Student: The target is a DUF2795 domain-containing protein, or perhaps one domain of it: MAARPPQNDTSEPDSIEFGIAALADDVDTADIDYPADATEITRALDDVSVPIDAAGNTVAISDALAAAPKDRFDSRRDLLETLHPVFEEFRAKASKSLMGRLRSLVPF

The starting design is a 79-residue minibinder: GKKLKLKYVEFDGDEDEDVELIKVEIIDDDDDDDTIEVRFTFKYNGRTYIFDSFVESDKYSYSFNIAPGLRVTVNLKLQ

Structure prediction before any mutation:
Amino acid sequence: MAARPPQNDTSEPDSIEFGIAALADDVDTADIDYPADATEITRALDDVSVPIDAAGNTVAISDALAAAPKDRFDSRRDLLETLHPVFEEFRAKASKSLMGRLRSLVPF
Amino acid sequence: GKKLKLKYVEFDGDEDEDVELIKVEIIDDDDDDDTIEVRFTFKYNGRTYIFDSFVESDKYSYSFNIAPGLRVTVNLKLQ
């Protein structure tokens, strides 16, 4: 409510997106001209931190792109599909590290 | 491309967590045949969450870490 007052006629974020679903919203708002490389995407997204799970953990898009197997993307789908396993890996690390919940605050 | 239909869904948490699957949707943007984008809507701790996954059309069971210490298994069948 307070974080997104309805000044732009968008009404109802009763649901919280994370991972690719959240990234897709940011990508749709950004004006990215494909093909685009990781630097262009990071700049277009203003290095936004993307929520990656239901616990509120986030990853900056620059960190996600650094972990990707390539740094150049031909389309929106290419970007999302490439980052999907990257976000899964970050989520898995946070989940497997039961004792390392403190470590998830420091990504190395 | 052929439209896929969700034939069967079962949602199992690892523990007695307050997790409830609300909806599973196939997002129709995958004419590639290798992967299908699927959107999960679930309730957890009184809040509703959405996440997407790219799943393989011939796989039946998927496990997701949705929060630290919370892993869910989703059994689904695509047609």
């Amino acid at each position: 409510m307070a974080a997104r007052p309805p000044q732009n006629d968008t009404s109802e974020p009763d649901s919280i997106e994370f991972g690719i679903a959240a990234l897709a919203d940011d990508v749709d708002t950004a004006d990215i001209d494909y093909p685009a490389d990781a630097t262009e995407i990071t700049r277009a997204l203003d290095d936004v931190s993307v929520p990656i799970d239901a616990a509120g953990n986030t990853v900056a898009i620059s960190d996600a792109l650094a972990a990707a197997p390539k740094d150049r993307f031909d389309s929106r789908r290419d970007l999302l599909e490439t980052l999907h396993p990257v976000f899964e890996e970050f989520r898995a690390k946070a989940s497997k590290s039961l004792m390392g919940r403190l470590r998830s605050l420091v990504p190395f | 491309g052929k439209k896929l239909k969700l034939k069967y869904v079962e949602f199992d948490g690892d523990e007695d967590e307050d997790v409830e699957l609300i909806k599973v949707e196939i997002i129709d943007d995958d004419d590639d045949d290798d992967t299908i984008e699927v959107r999960f809507t679930f309730k957890y701790n009184g809040r509703t969450y959405i996440f997407d996954s790219f799943v393989e059309s011939d796989k039946y069971s998927y496990s997701f870490n949705i929060a630290p210490g919370l892993r869910v298994t989703v059994n689904l069948k695509l047609q």

Where do they meet?

Tutor: Binder strand 4 pairs backbone to backbone with the target loop at I16 and F18, and reaches the target's helical R77, L80, E81 and H84. Binder strand 5 hydrogen-bonds to target A54 and R91. All the structures are computed, and every effect on binding is an estimate that no experiment has checked.

Student: What does D28→E do, in binder strand 2?

Tutor: It is predicted to be neutral, so the parent stays. D28 has no steady partner, and the longer glutamate only grazes target R77. Keeping the charge while adding a little reach seems to matter little.

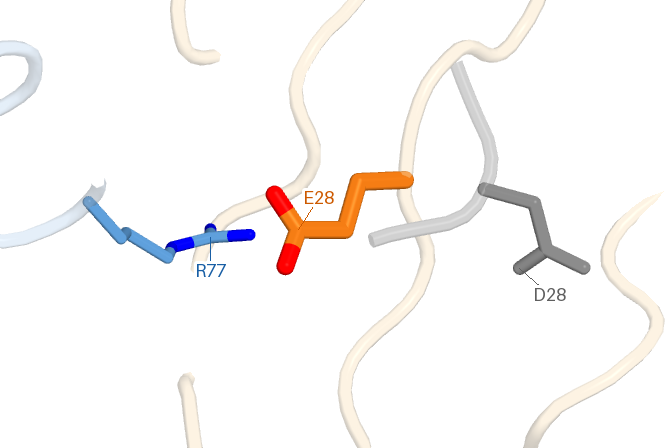
D28→E near target R77, with the old side chain gray, the new one orange and target residues blue. These views use one predicted model apiece and draw its polar contacts as dashes; the description keeps to bonds found in a majority of the models.

Student: And A67→E, in strand 5?

Tutor: That comes out far behind in the prediction. Alanine lightly touches target D53, A54, A55 and S95, whereas glutamate brushes only A54. Binder Y44 and Y49 also lose contacts with A54. A larger, charged group probably fits poorly beside this loop and its acidic D53.

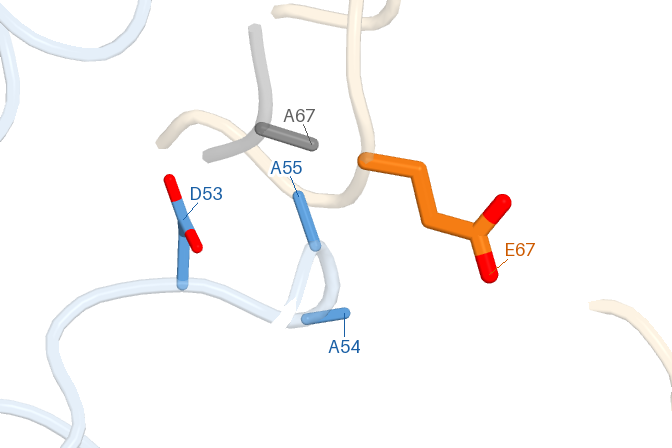
A67→E with target D53, A54 and A55.

Student: What about binder F54→S, in strand 4?

Tutor: The predicted effect is strongly negative. The phenylalanine rests against target R77, L80, E81 and H84, and with serine the binder has no reliable placement. A small polar group presumably cannot replace the ring's broad nonpolar surface.

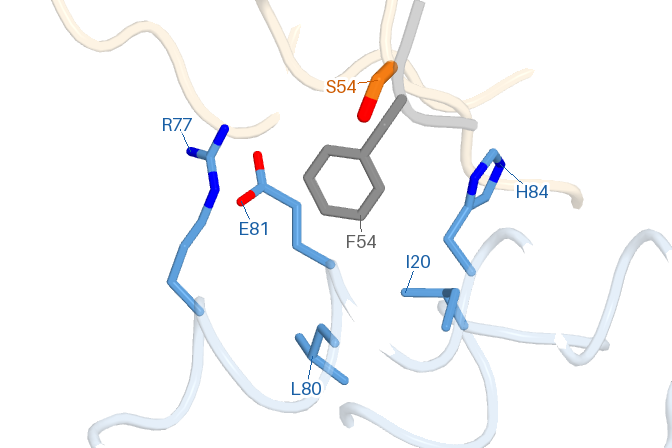
F54→S laid onto the parent's pose, with target I20, R77, L80, E81 and H84.

Student: And F54→Y?

Tutor: It ranks far worse, again without a trustworthy pose. Tyrosine adds only a hydroxyl to the ring, so being aromatic is not enough. I infer that this spot has no room, or no hydrogen-bond partner, for a polar tip.

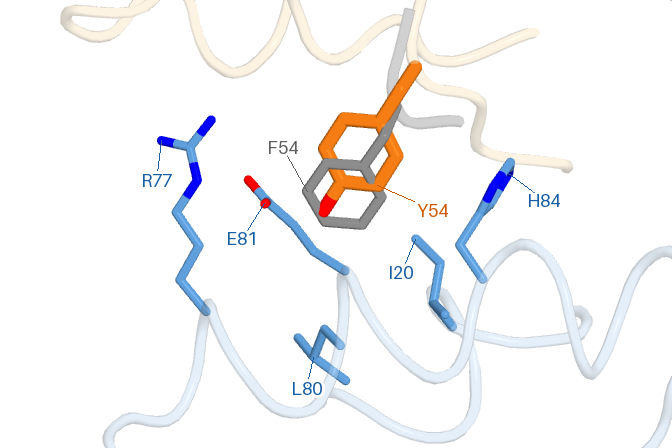
F54→Y with target I20, R77, L80, E81 and H84.

Student: How does I50→E fare, on the same strand?

Tutor: It is predicted to impair binding severely. I50 lies against target S15 and E17 while its backbone pairs with I16 and F18. With glutamate, the docking becomes uncertain. It may repel E17, and it favors strand geometry less than branched isoleucine does.

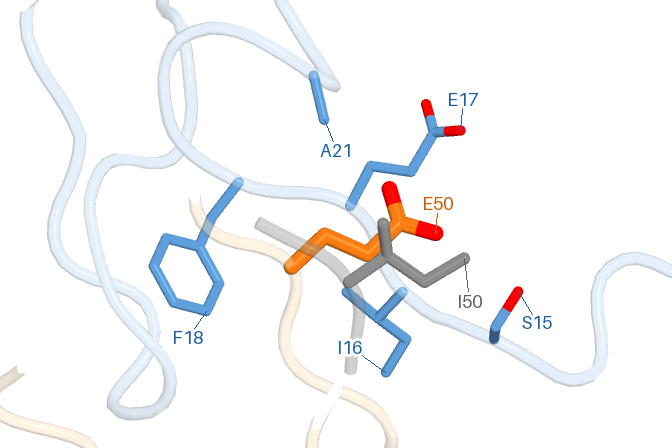
I50→E laid onto the parent's pose, with target S15, I16, E17, F18 and A21.

Student: What about Y8→S + E15→Q + D33→S, in strand 1 and two loops?

Tutor: The combination is predicted to be beneficial and becomes the parent. Binder positions 8 and 15 have no steady target contact before or after. S33 now skims target R77 and E81, and binder F54 adds target I20 to its neighbors. Removing two negative charges may ease the approach to an acidic target, but no single substitution can take the credit.

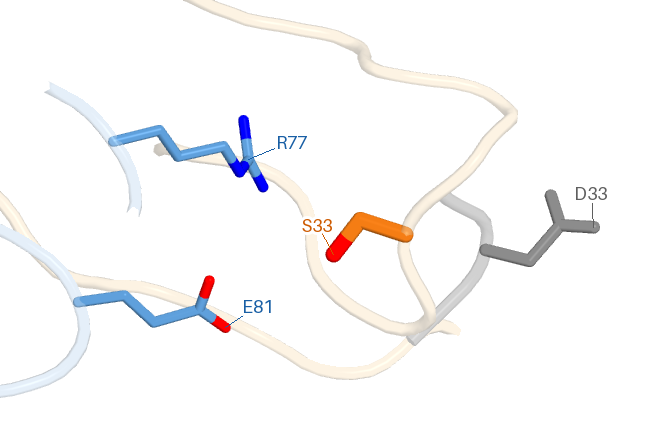
D33→S with the old binder laid onto the new pose, beside target R77 and E81.

Student: And S53→E, in strand 4?

Tutor: This candidate ranks worse. Both side chains hydrogen-bond to target H84, but binder F42, Y44 and Y49 lose contacts with target F18, A54 and I16, respectively. Salt bridges appear at target R76, apparently without compensating. The longer side chain may shift the binder's seating.

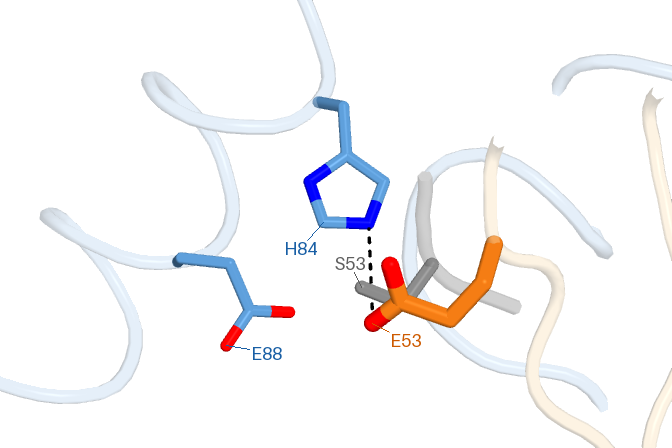
S53→E with target H84 and E88.

Student: What happens with Y44→K, in strand 3?

Tutor: It comes out ahead in the prediction and is carried forward. Tyrosine leans on target A54, while lysine has no steady partner. Binder A67 settles against A54 and binder D30 against target R77, though binder Y49 loses its hydrogen bond to A54. Positive charge may suit this acidic target, but the contacts give no clear explanation.

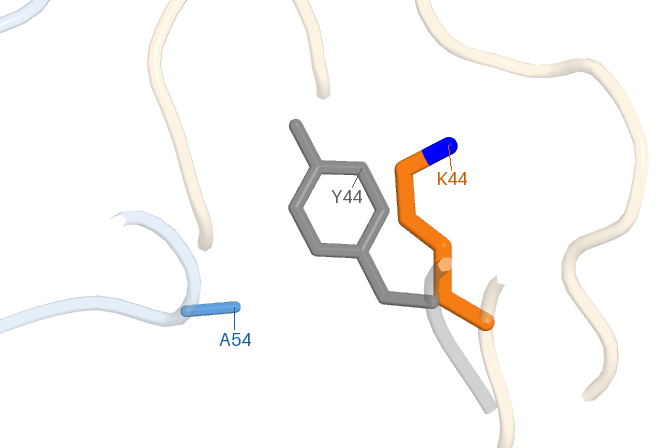
Y44→K near target A54.

Student: And Y49→V, in strand 4?

Tutor: That is predicted to be strongly deleterious. Tyrosine spans target I16 and A54. Valine touches F18 and A54 instead, and binder F42 loses both of those residues. The shorter side chain probably leaves this nonpolar cluster underfilled.

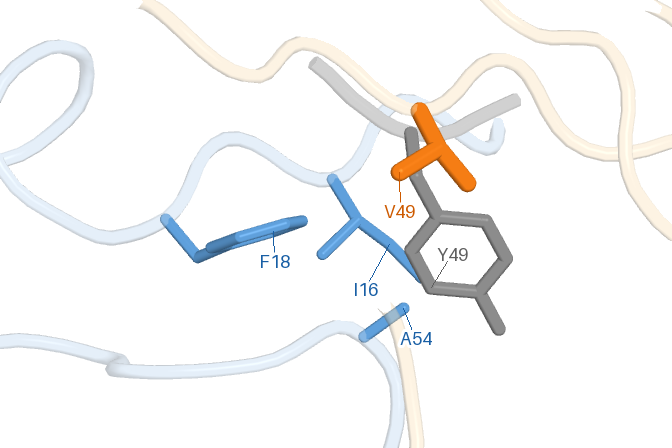
Y49→V with target I16, F18 and A54.

Student: What does E37→L do, in strand 3?

Tutor: It is predicted to improve binding, giving a new parent. Glutamate grazes target I20, R76, R77 and L80, and leucine only I20 and R77. Farther away, binder Q15 now hydrogen-bonds to the backbone of target S104 and V106, while binder F42 and A67 leave target A54. Leucine may suit the nonpolar I20 better, though its light contacts hardly explain the distant changes.

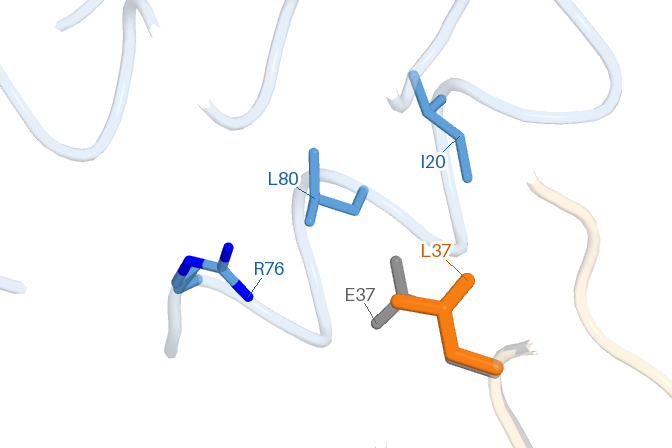
E37→L with target I20, R76 and L80.

Student: And F51→N, in strand 4?

Tutor: The prediction puts it far behind. Asparagine still meets target F18, but binder Q15 loses its hold on target S104 and V106. A small amide is probably a poor replacement for one aromatic ring against another, even though the contact survives.

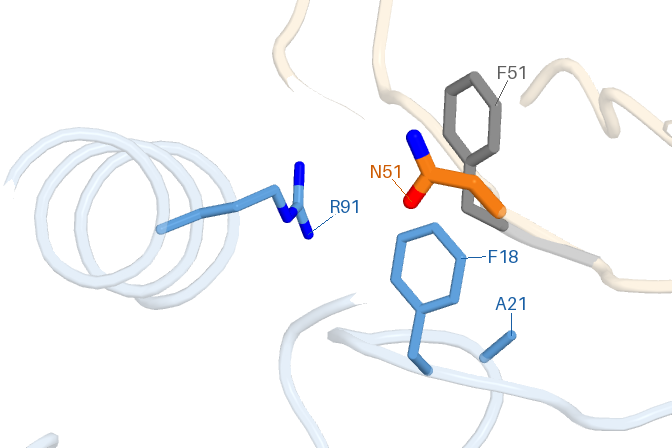
F51→N with target F18, A21 and R91.

Student: What about Y49→L + F64→Q + N65→P, across strands 4 and 5?

Tutor: Together they rank far worse. Leucine keeps target I16 and A54 but loses F108, which Y49 reaches in this parent. Q64 gains a hydrogen bond to target E88. Proline touches target R91 and A92, but N65's backbone hydrogen bond to R91 is gone. Proline lacks a backbone NH and often disturbs strands, though the blame cannot be apportioned here.

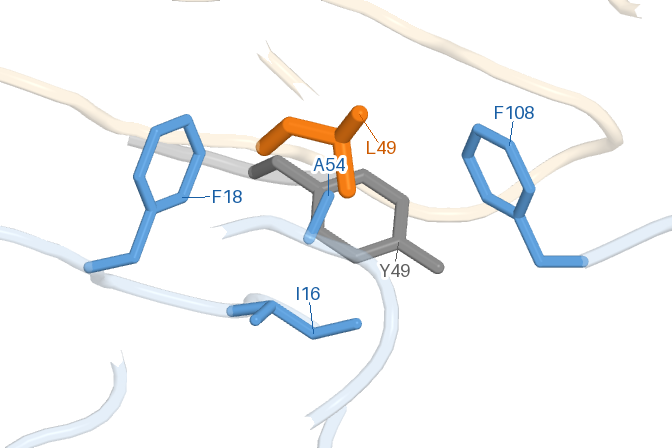
Y49→L with target I16, F18, A54 and F108.

Student: And N45→D, in the loop before strand 4?

Tutor: The predicted effect is negative. Asparagine just reaches target F108, and aspartate has no steady contact. Binder Q15 and K44, which both touch F108 in the parent, lose it too. F108 ends the target sequence, so repulsion from its terminal carboxylate is one possible reason.

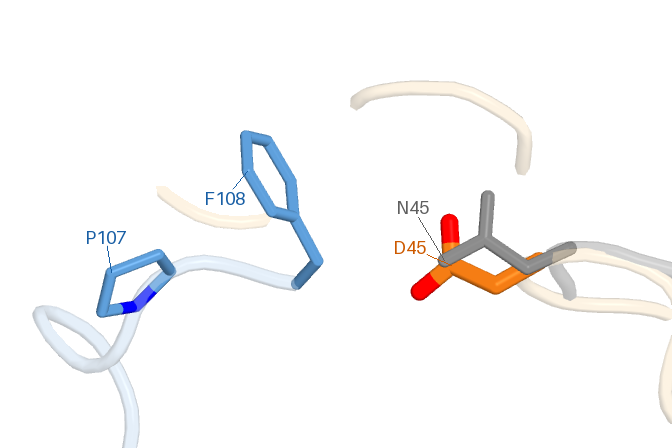
N45→D with target P107 and F108.

Student: How does T48→M + Y49→W + P68→K fare, in strand 4 and the loop after strand 5?

Tutor: It is predicted to impair binding greatly. M48 keeps threonine's contacts with target S15 and I16, and W49 trades target F108 for F18. P68 nestles among target A55, S95, G100, R103 and S104, of which lysine retains only S95. Binder Q15's hydrogen bonds also disappear. Losing the compact proline could be costly, but its effect is not isolated.

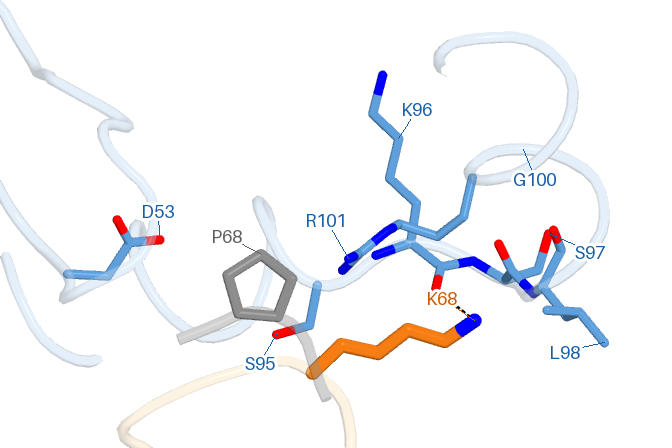
P68→K with target D53, S95, K96, S97, L98, G100 and R101.

Student: What about F64→Q alone?

Tutor: It comes out behind in the prediction. Phenylalanine only brushes target E88, whereas glutamine hydrogen-bonds to E88 and R91. Yet binder Q15 lets go of target S104 and V106, so new polar bonds need not mean a better design. The ring may help support the binder's own fold. The drop is smaller than in the triple containing F64→Q, suggesting that Y49→L, N65→P or both add to the cost there.

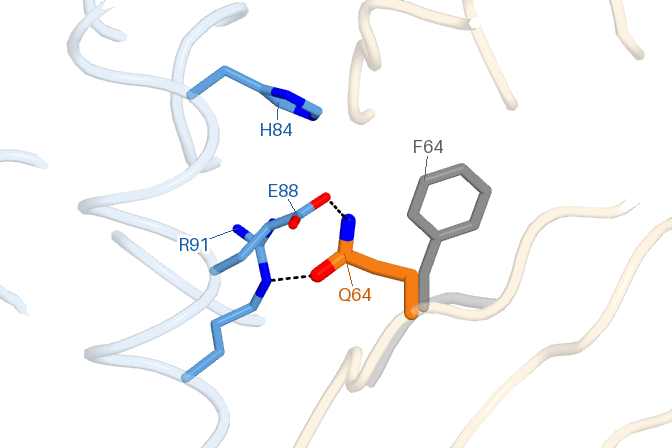
F64→Q with target H84, E88 and R91.

Student: And D14→L + Q15→M + R39→L, in a binder loop and strand 3?

Tutor: That set is predicted to be highly deleterious. L14 meets target M99, replacing light contacts with S104 and L105. M15 loses all of glutamine's contacts, and L39 loses arginine's faint ones with target E17 and A21. Binder K44, R47 and Y49 all lose target F108. Methionine cannot reproduce the amide's hydrogen bonds, which may matter, but three things change at once.

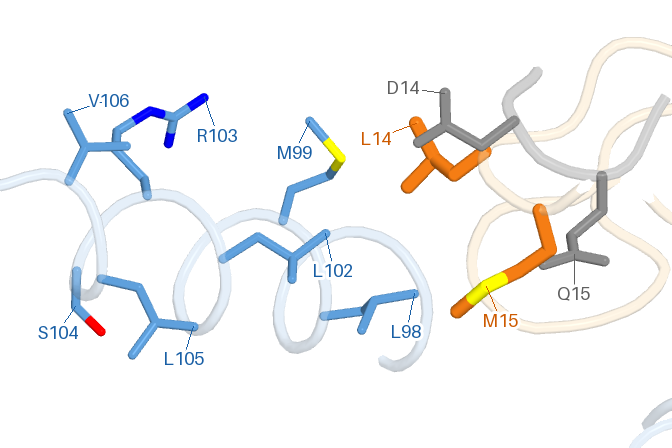
Q15→M + D14→L with target L98, M99 and L102 through V106.

Student: What about L37→V + F42→I + K44→E, all in strand 3?

Tutor: This ranks far worse as well. V37 no longer grazes target I20, I42 loses the ring's contact with target F18, and E44 gives up target F108 for a faint touch on A54. Binder Q15's hydrogen bonds go too. Smaller nonpolar groups and the charge reversal could each contribute.

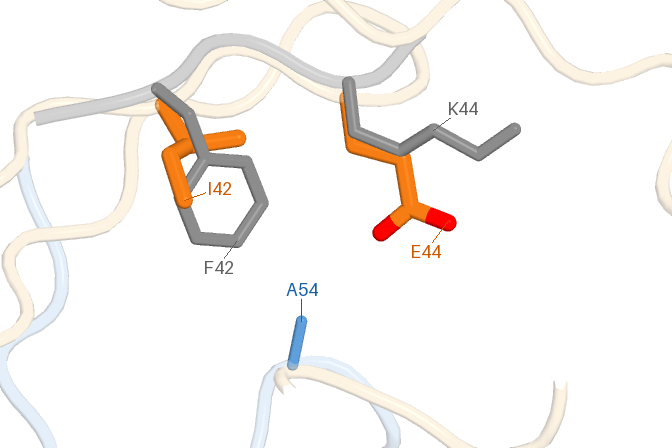
K44→E + F42→I with the old binder laid onto the new pose, near target A54.

Student: Which design is best overall?

Tutor: The one carrying Y8→S + E15→Q + D33→S + E37→L + Y44→K. It ranks far better than the start, with a confidently predicted interface: GKKLKLKSVEFDGDQDEDVELIKVEIIDDDDDSDTILVRFTFKKNGRTYIFDSFVESDKYSYSFNIAPGLRVTVNLKLQ

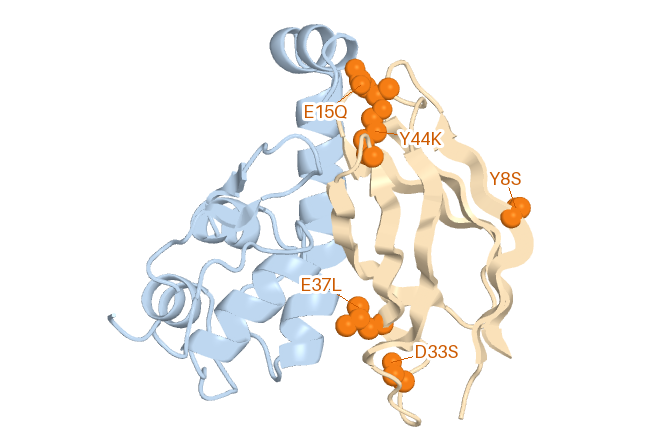
The final complex, with the target pale blue, the binder pale orange and side chains that differ from the start as orange spheres.

Student: So what does this target want from a binder?

Tutor: The predictions favor keeping binder strand 4 paired with target I16 and F18, with nonpolar, branched I50 beside target E17. They favor F54 against the target's R77 to H84 helix, F51 against target F18, and the long ring of Y49 spanning target I16, A54 and F108. Small side chains do better at binder 53 and 67, phenylalanine at 64, leucine at 37 and lysine at 44.

The modelled interface also uses binder Q15's hydrogen bonds to target S104 and V106, binder F42 against target F18, and the compact binder P68, although these are changed only in combinations.

The predictions argue against new acidic residues at binder 45, 50, 53 and 67, against shrinking the rings at 49, 51 and 54, and against even an added hydroxyl at 54. They also disfavor local gains that come with lost contacts along the target's S104 to F108 tail.